A tryptophan on one of the target's helices marked the binding site, with a phenylalanine from a loop and a stretch of largely nonpolar helical surface nearby. The target was a probable sugar-binding periplasmic protein from Dictyobacter kobayashii, possibly a single domain of it, and the binder was a three-helix miniprotein of 63 residues. Every structure described here, and every gain, loss or tie, was computed rather than measured.

Target sequence: MPSGLVAYTGIMYNKDIFSKYNLQVPKTYSDFVHVADVLKSHGVSVITTGAKEAWPVNLMAYSIMAGYQPDQMATLKGLWTGSVKFTDPKMVLLLQHAQKFLSYMETNFTGEDSSAALGRFASGQTAMLLTGSWDAPTALSTNPGIQLGYFPTPLSDTASDNLHLQGKYADEWYIAAHSKNQDAALKWAPVFL

Starting binder: GFDLEEFERVLEKERKKYKKGDLKTPESVLDAADEYIDENADPDDVLLFDLAMSVLRGAISLI

Structure prediction before any mutation:
Amino acid sequence: MPSGLVAYTGIMYNKDIFSKYNLQVPKTYSDFVHVADVLKSHGVSVITTGAKEAWPVNLMAYSIMAGYQPDQMATLKGLWTGSVKFTDPKMVLLLQHAQKFLSYMETNFTGEDSSAALGRFASGQTAMLLTGSWDAPTALSTNPGIQLGYFPTPLSDTASDNLHLQGKYADEWYIAAHSKNQDAALKWAPVFL
Amino acid sequence: GFDLEEFERVLEKERKKYKKGDLKTPESVLDAADEYIDENADPDDVLLFDLAMSVLRGAISLI
């Protein structure tokens, strides 16, 4: 991920598929599981990613940090010092939710070219794409007729936990430059919903 | 299966070494965590540990 870019991670989705199955944008972890289970029950590929190797795991890390508390820097410092523990019940729950989330991924996502995954999503073969906001222009150019939406990855069952900027801590320059503008960044994430 | 208690004990042991000056870099905490996972994690729990490791790497990279 390039340093210094304004980047959000989350879920790009096909609005026509959601409408076909009467699905709402999920605001909580339980809402997402419902969406995923409905799609799965109809034989629809639920979610894929445009990245190779550990990319989905790294994207989930951003969502875990965002779901834990608004001040992600405090969490990171706490995990390093031990004042925040991986055994903290809230952290355990977020890790477990991320694990379940990833269980809905297409089985070959780690061995696949990012352009191939984006192509399957753009052609309507997969309902959702776990990616950053930077892939929306490419999906639109690939299939100009696609009806796209975008929502932050909902790893918490407390809906307000899921609205924090996801990806902020992974861009060291971006985090330092934007720590005072967290509210403005949240305004950008909902634009793609 | 998922034994975060034991994982956390491994991390605490390495953090103490770093605080005492027995380790040269904080990356040794990552190395110890990776070694624990390689030696002890049940295959069914590897993803959960990989998620925990990704969060830990983020935390250490900011130091």
């Amino acid at each position: 991920m390039p340093s210094g870019l304004v980047a959000y991670t989350g879920i790009m989705y096909n609005k026509d598929i959601f409408s076909k199955y009467n699905l709402q944008v999920p605001k909580t972890y339980s809402d997402f599981v419902h969406v995923a289970d409905v799609l799965k029950s109809h034989g629809v590929s639920v979610i894929t990613t445009g990245a190779k190797e550990a990319w989905p795991v790294n994207l989930m890390a951003y969502s875990i940090m965002a779901g834990y508390q608004p001040d992600q820097m405090a969490t990171l410092k706490g995990l390093w010092t031990g004042s925040v523990k991986f055994t903290d019940p809230k952290m355990v729950l977020l890790l477990q939710h991320a694990q379940k989330f990833l269980s809905y991924m297409e089985t070959n996502f780690t061995g696949e070219d990012s352009s191939a995954a984006l192509g399957r999503f753009a052609s309507g073969q997969t309902a959702m794409l776990l990616t950053g906001s930077w892939d929306a222009p490419t999906a639109l150019s690939t299939n100009p007729g696609i009806q796209l939406g975008y929502f932050p990855t909902p790893l918490s069952d407390t809906a307000s936990d899921n609205l924090h900027l996801q990806g902020k801590y992974a861009d060291e320059w971006y985090i330092a430059a934007h720590s005072k503008n967290q509210d403005a960044a949240l305004k950008w994430a909902p634009v793609f919903l | 299966g998922f034994d975060l208690e034991e994982f956390e004990r491994v991390l605490e042991k390495e953090r103490k070494k770093y605080k005492k000056g027995d380790l040269k870099t904080p990356e040794s905490v990552l190395d110890a965590a990776d070694e624990y996972i390689d030696e002890n994690a049940d295959p069914d729990d590897v993803l959960l540990f990989d998620l925990a490791m990704s969060v830990l790497r983020g935390a250490i990279s900011l130091i």

In the starting model, the binder's first two helices and its C-terminal end surrounded the target's Trp80. The first and third helices met over the target's Phe86, and the third ran on toward its Val57, Met60 and Leu95. Each mutant was made from the incumbent, the best binder so far, and replaced it only if predicted to be better.

## Positions 15 and 51

The first mutant changed arginine 15 to leucine and leucine 51 to alanine. Predicted verdict: a greatly impaired binder, with no reliable bound structure. Arg15 had rested on the target's Trp80 and hydrogen-bonded to the backbone there and at Leu79, which a leucine side chain cannot do. Leu51 had covered the target's Val57, Met60, Ala98 and Gln99, too broad a patch for alanine. Either loss could have been responsible.

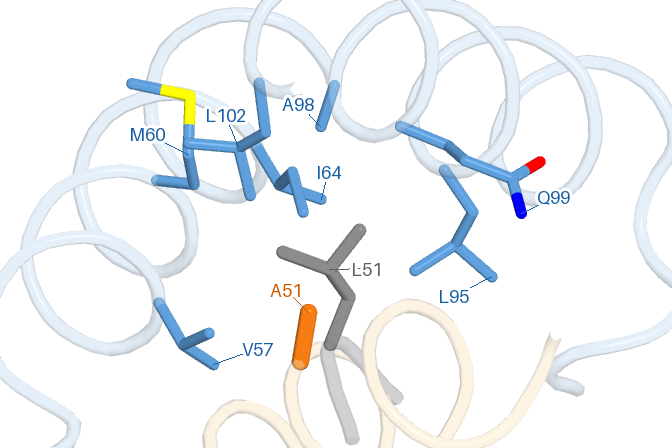
Leucine 51 to alanine, laid onto the earlier pose near Val57, Met60 and Ala98, with the old side chain gray, the new one orange and target residues blue. Throughout, dashed lines are the polar contacts of just the one model drawn; the text goes by what most predictions agree on, which may be fewer bonds.

## Positions 47 and 54

With leucine 47 changed to serine and serine 54 to valine, the binder's predicted hold was much weaker. Leu47 had lain against the target's Gln99 and Leu102, whereas serine only grazed Gln99. Val54 touched the target's Val57 and Ala61 but lacked the hydroxyl that had bonded to Asn58. New polar contacts from the first helix evidently did not compensate.

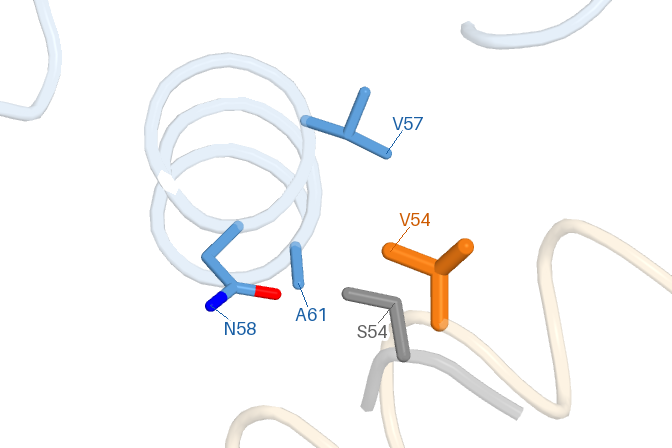
Serine 54 to valine, beside the target's Val57, Asn58 and Ala61.

## Positions 50 and 52

Changing aspartate 50 to serine and alanine 52 to glutamate gave a mutant expected to bind more weakly than the incumbent. Position 50 remained marginal to the interface. Glu52 kept alanine's contacts with the target's Phe86 and Leu95, probably at the cost of placing a charge against nonpolar groups. The binder's Leu47 also lost its contacts.

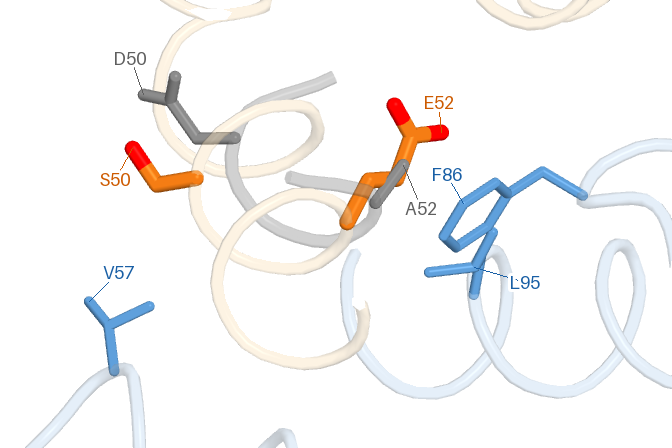
Alanine 52 to glutamate and aspartate 50 to serine, with the target's Val57, Phe86 and Leu95.

## Positions 18 and 26

Changing tyrosine 18 to methionine and proline 26 to isoleucine was predicted to compromise binding severely. Both original rings had leaned on the target's Trp80. Ile26 still did, but the flexible Met18 found no lasting contact. Losing proline's backbone constraint may also have unsettled the second helix.

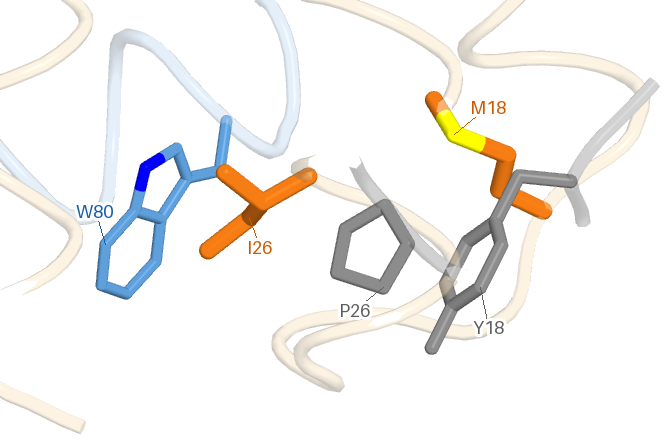
Proline 26 to isoleucine and tyrosine 18 to methionine, around the target's Trp80.

## Positions 51 and 62

Next came leucine 51 to tryptophan and leucine 62 to arginine. The computed verdict was a much poorer binder. Trp51 still reached the target's Val57, Met60 and Ala98 and added Ile64, but the whole binder shifted, perhaps to accommodate the ring. Arg62 only brushed the target, giving up leucine's nonpolar fit against Met73 and Leu76.

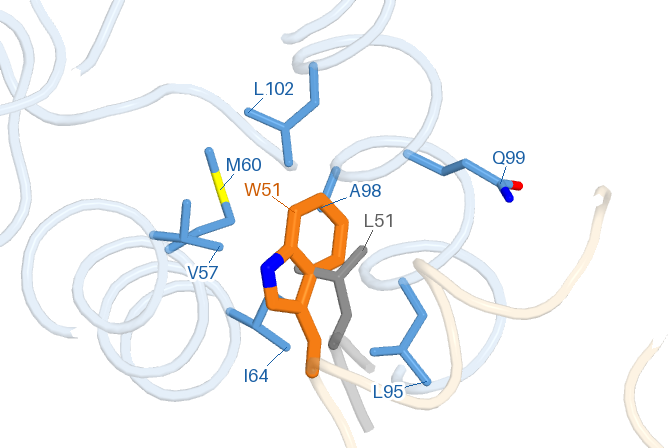
Leucine 51 to tryptophan, among the target's Val57, Met60, Ile64 and Ala98.

## Positions 47 and 51

In the mutant with leucine 47 to methionine and leucine 51 to glutamate, the modelled grip was far weaker, and no dependable pose emerged. Methionine preserved the nonpolar character that had faced the target's Leu102. Glutamate was the likelier culprit, since burying a carboxylate against the target's Val57 and Met60 would strip it of water.

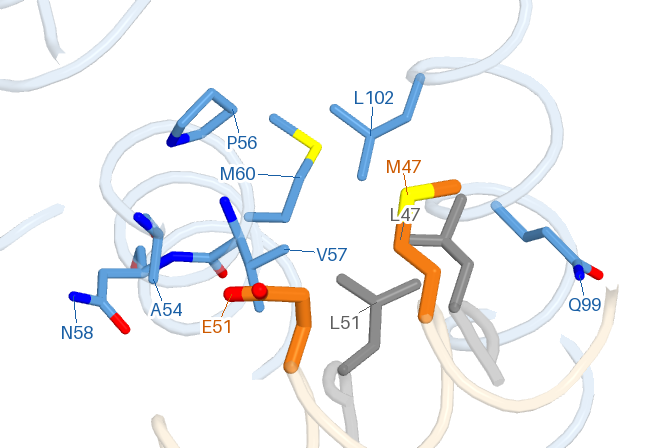
Leucine 51 to glutamate and leucine 47 to methionine, laid onto the earlier pose near the target's Val57, Met60, Gln99 and Leu102.

## Positions 4 and 51

One would have expected leucine 4 to methionine, with leucine 51 to lysine, to weaken binding greatly. The complex could not be modelled with confidence. Leu4 had touched the target's Phe86 and Val92, and its replacement was conservative. Lysine, like glutamate, would have brought a charge to the mostly nonpolar patch under position 51.

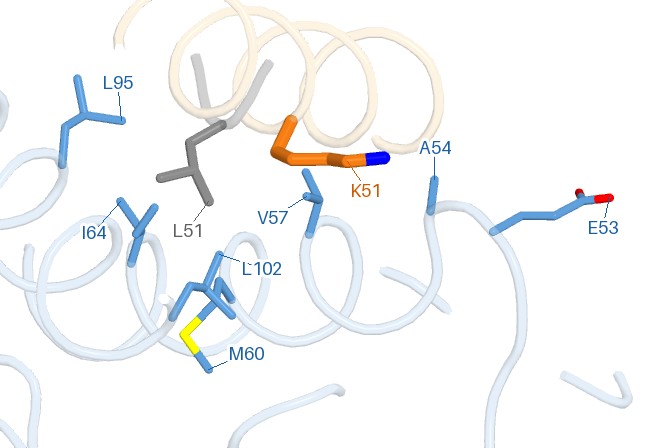
Leucine 51 to lysine, laid onto the earlier pose near the target's Val57, Met60 and Leu95.

## Positions 26 and 52

With proline 26 to valine and alanine 52 to glutamine, predicted binding suffered badly, and the pose became uncertain. Pro26 had bordered the target's Trp80, and Ala52 its Phe86 and Leu95. Glutamine is uncharged, so any difficulty at position 52 may have involved size or polarity, although the proline substitution could equally have been the cause.

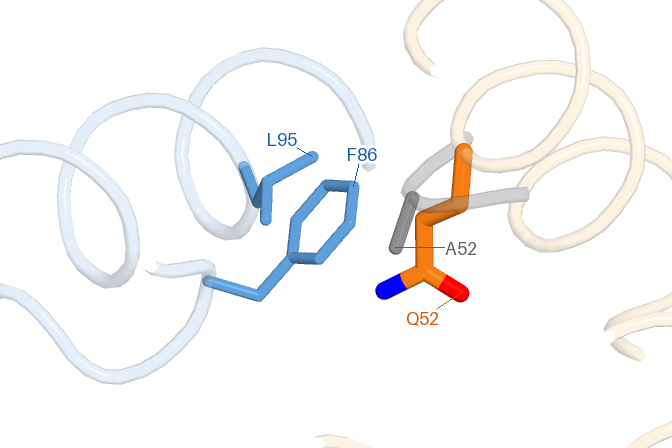
Alanine 52 to glutamine, beside the target's Phe86 and Leu95.

## Positions 1 and 63

This mutant carried glycine 1 to serine and isoleucine 63 to glutamine. Predicted verdict: an improved binder, which became the incumbent. Neither residue at position 1 made steady contact. Gln63 stayed against the target's Trp80, as isoleucine had, and added a hydrogen bond to it, while the binder's Ala59 also came to touch that residue. An amide plausibly suited the chain's end, though it was not tested alone.

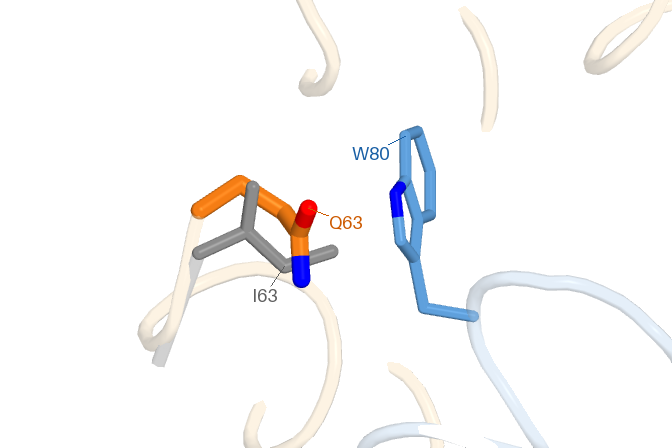
Isoleucine 63 to glutamine, next to the target's Trp80.

## Positions 52 and 59

After alanine 52 to asparagine and alanine 59 to leucine, the computed hold was far weaker, with no convincing placement on the target. Ala52 had sat against the target's Phe86, and Ala59 against its Leu76 and Trp80. These small side chains may have let the third helix approach more closely than larger ones could.

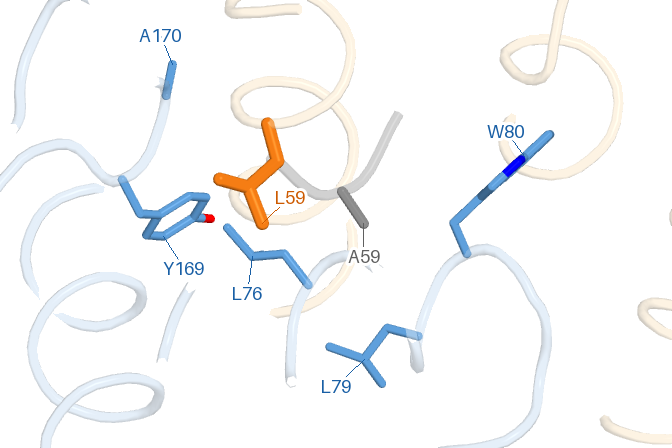
Alanine 59 to leucine, laid onto the earlier pose near the target's Leu76, Leu79 and Trp80.

## Positions 8 and 26

A mutant with glutamate 8 to arginine and proline 26 to arginine was expected to bind much less tightly, and it yielded no trustworthy pose. Glu8 had lain along the target's Lys85 and hydrogen-bonded to the backbone of Phe86. Arginine would have lost that acceptor and put like charges together. The second substitution again removed the proline ring beside the target's Trp80.

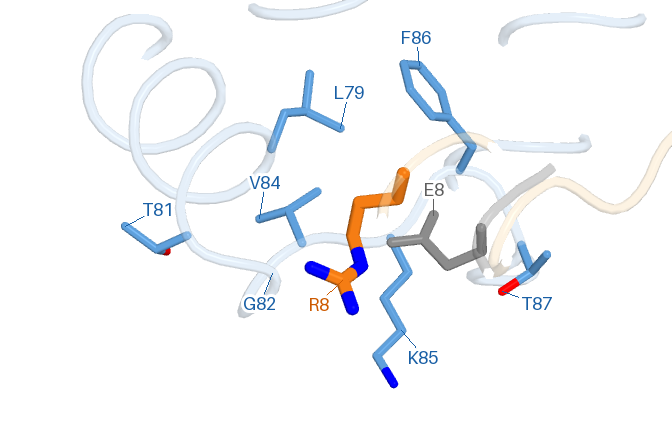
Glutamate 8 to arginine, near the target's Lys85, Phe86 and Thr87.

## Positions 55 and 58

Changing valine 55 to isoleucine and glycine 58 to methionine was predicted to improve binding, and both were carried forward in a new incumbent. Ile55 kept the target's Ala61, Ile64 and Phe86, exchanging Met65 for Met91. Where glycine had hardly reached the target, Met58 spread across Ala61, Tyr62, Met65 and Leu76. Filling this vacant nonpolar space likely outweighed some contacts lost by the binder's Leu51 and Ala52, although the substitutions were not separated.

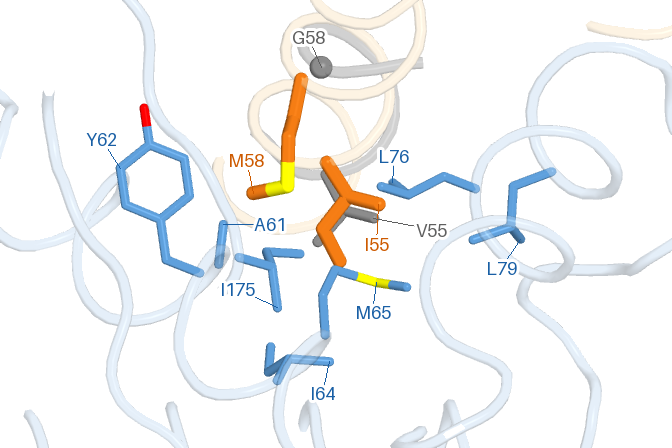
Valine 55 to isoleucine and glycine 58 to methionine, among the target's Ala61, Tyr62, Ile64, Met65 and Leu76.

## Positions 48 and 62

For leucine 48 to isoleucine with leucine 62 to alanine, the predicted verdict was a roughly equivalent binder, so the incumbent stayed. Ile48 retained the target's Gln99 and added Leu95. Ala62 kept the target's Leu76 but lost Met73. Either both changes were mild or their effects cancelled.

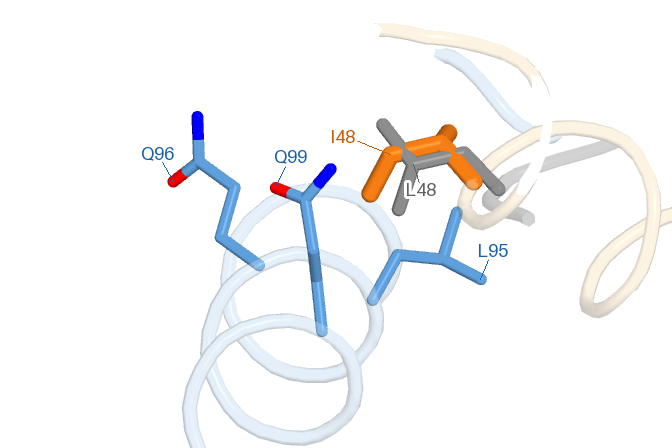
Leucine 48 to isoleucine, beside the target's Leu95, Gln96 and Gln99.

## Positions 48 and 51

With leucine 48 to isoleucine and leucine 51 to isoleucine, the modelled hold was essentially unchanged, and neither was kept. Ile48 again reached the target's Leu95. Ile51 held on to the target's Val57 and Met60, trading Ala98 for Ala61 and Leu95. The patch appeared to accept a different shape of the same size and chemistry.

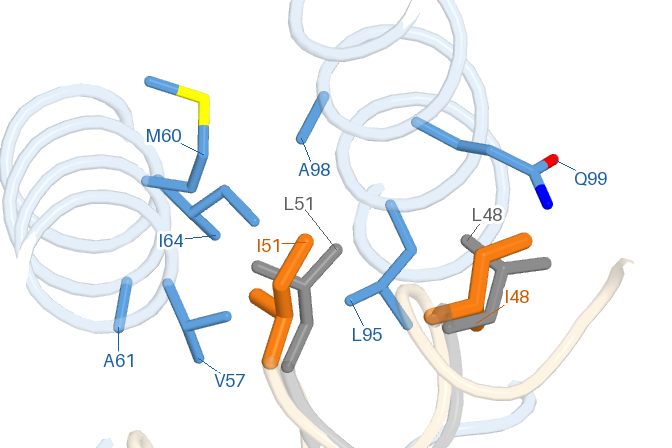
Leucine 51 to isoleucine and leucine 48 to isoleucine, with the target's Val57, Met60, Ala61, Leu95 and Gln99.

## Positions 48 and 51 again

Leucine 48 to phenylalanine and leucine 51 to arginine produced a mutant expected to bind far more weakly. Phe48 extended from the target's Gln99 onto Leu95 and Gln96. Arg51 still touched the target's Val57 and Met60 and exchanged Ala98 for Leu102, but its charge probably suited these neighbors no better than that of glutamate or lysine.

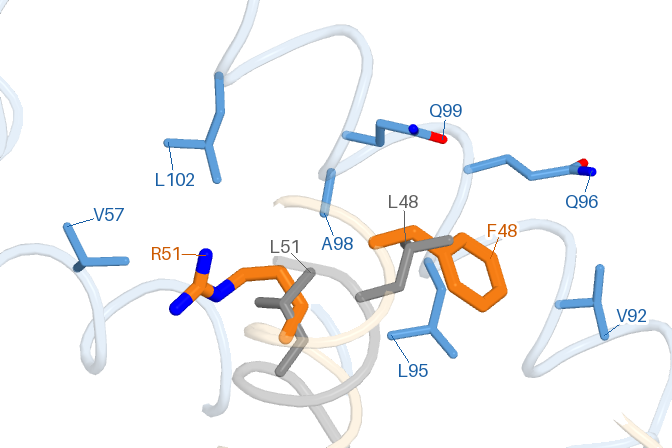
Leucine 51 to arginine and leucine 48 to phenylalanine, with the target's Val57, Leu95, Gln96, Gln99 and Leu102.

## Positions 4 and 8

Leucine 4 to alanine and glutamate 8 to glutamine left predicted binding about the same, and they were not adopted. Leu4 had been only a glancing contact in this incumbent, and alanine settled against the target's Thr87. Gln8 stayed beside the target's Lys85 and kept the hydrogen bond to the Phe86 backbone, suggesting that an acceptor mattered more than a negative charge. A new salt bridge from the binder's Glu12 to Lys85 may have helped.

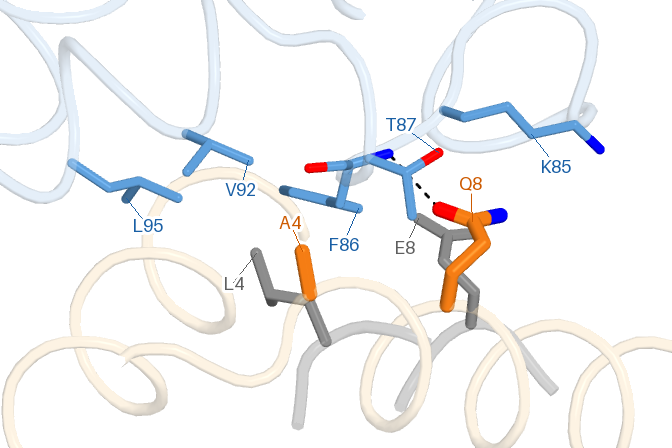
Glutamate 8 to glutamine and leucine 4 to alanine, near the target's Lys85, Phe86 and Thr87.

## Positions 48 and 56

Another mutant combined leucine 48 to asparagine with leucine 56 to isoleucine. Predicted verdict: a severely impaired binder. Asn48 gained a hydrogen bond to the target's Gln99, and Ile56 added Leu79 to its contacts with the target's Trp80 and Phe86. The binder's Leu47 and Leu51 lost a little packing, but the contacts did not explain so large a decline.

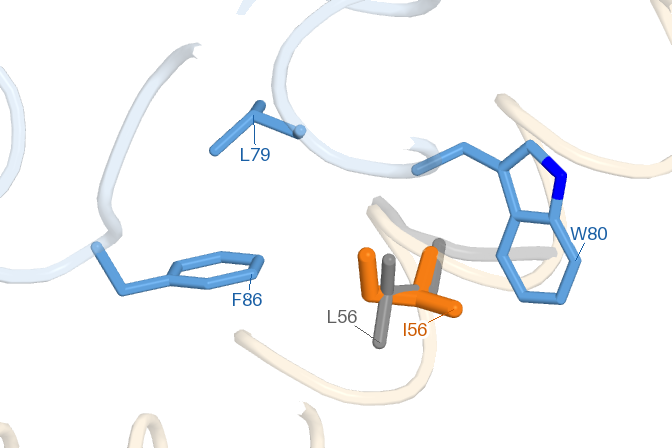
Leucine 56 to isoleucine, among the target's Leu79, Trp80 and Phe86.

## Positions 18 and 51

With tyrosine 18 to phenylalanine and leucine 51 to phenylalanine, the predicted hold was weaker. Phe18 still lay against the target's Trp80. Phe51 kept leucine's partners and also reached the target's Ile64, Leu95, Gln99 and Leu102, so broader contact did not ensure a better result. The ring may have crowded the patch, or the tyrosine hydroxyl may have been missed.

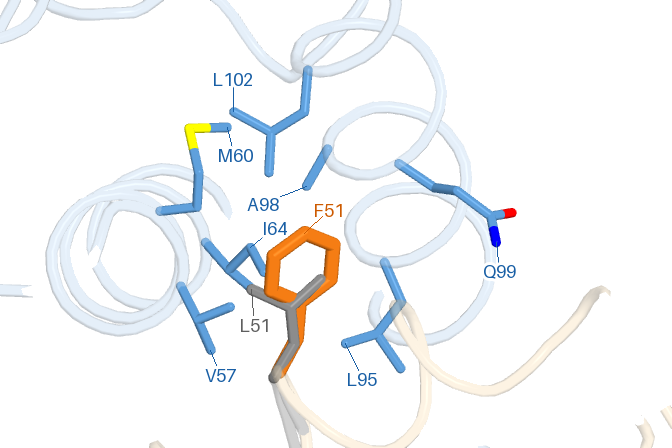
Leucine 51 to phenylalanine, among the target's Val57, Met60, Ile64, Leu95 and Leu102.

## The resulting binder

The best design carried glycine 1 to serine, valine 55 to isoleucine, glycine 58 to methionine and isoleucine 63 to glutamine. It was predicted to bind far better than the starting design, with a confidently modelled interface.

Final binder: SFDLEEFERVLEKERKKYKKGDLKTPESVLDAADEYIDENADPDDVLLFDLAMSILRMAISLQ

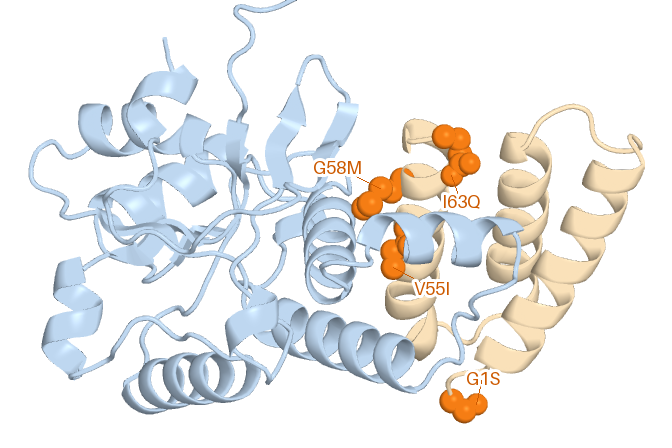
The final complex, with the target pale blue, the binder pale orange and side chains that differ from the start shown as orange spheres.

Because substitutions came in pairs, preferences at single positions remained inferences. The predictions favored enclosing the target's Trp80 with the binder's Arg15, an aromatic ring at 18, Pro26, the aliphatic residues at 29, 56 and 60, and Gln63, whose hydrogen bond did not persist in the final model. At the target's Phe86, they favored nonpolar cover from Phe7, Leu11, Ile55 and Leu56, with glutamate or glutamine at 8 to bond to the backbone.

Along the binder's third helix, they favored leucine at 47, leucine or isoleucine at 48 and 51, small alanines at 52 and 59, and Ser54 for the target's Asn58. Met58 filled the space by the target's Tyr62 and Met65, while positions 4 and 62 tolerated alanine. The changes to avoid, judged by the computed outcomes, were a charge, an aromatic ring or alanine at 51, larger polar residues at 52, arginine at 8, and loss of the proline at 26.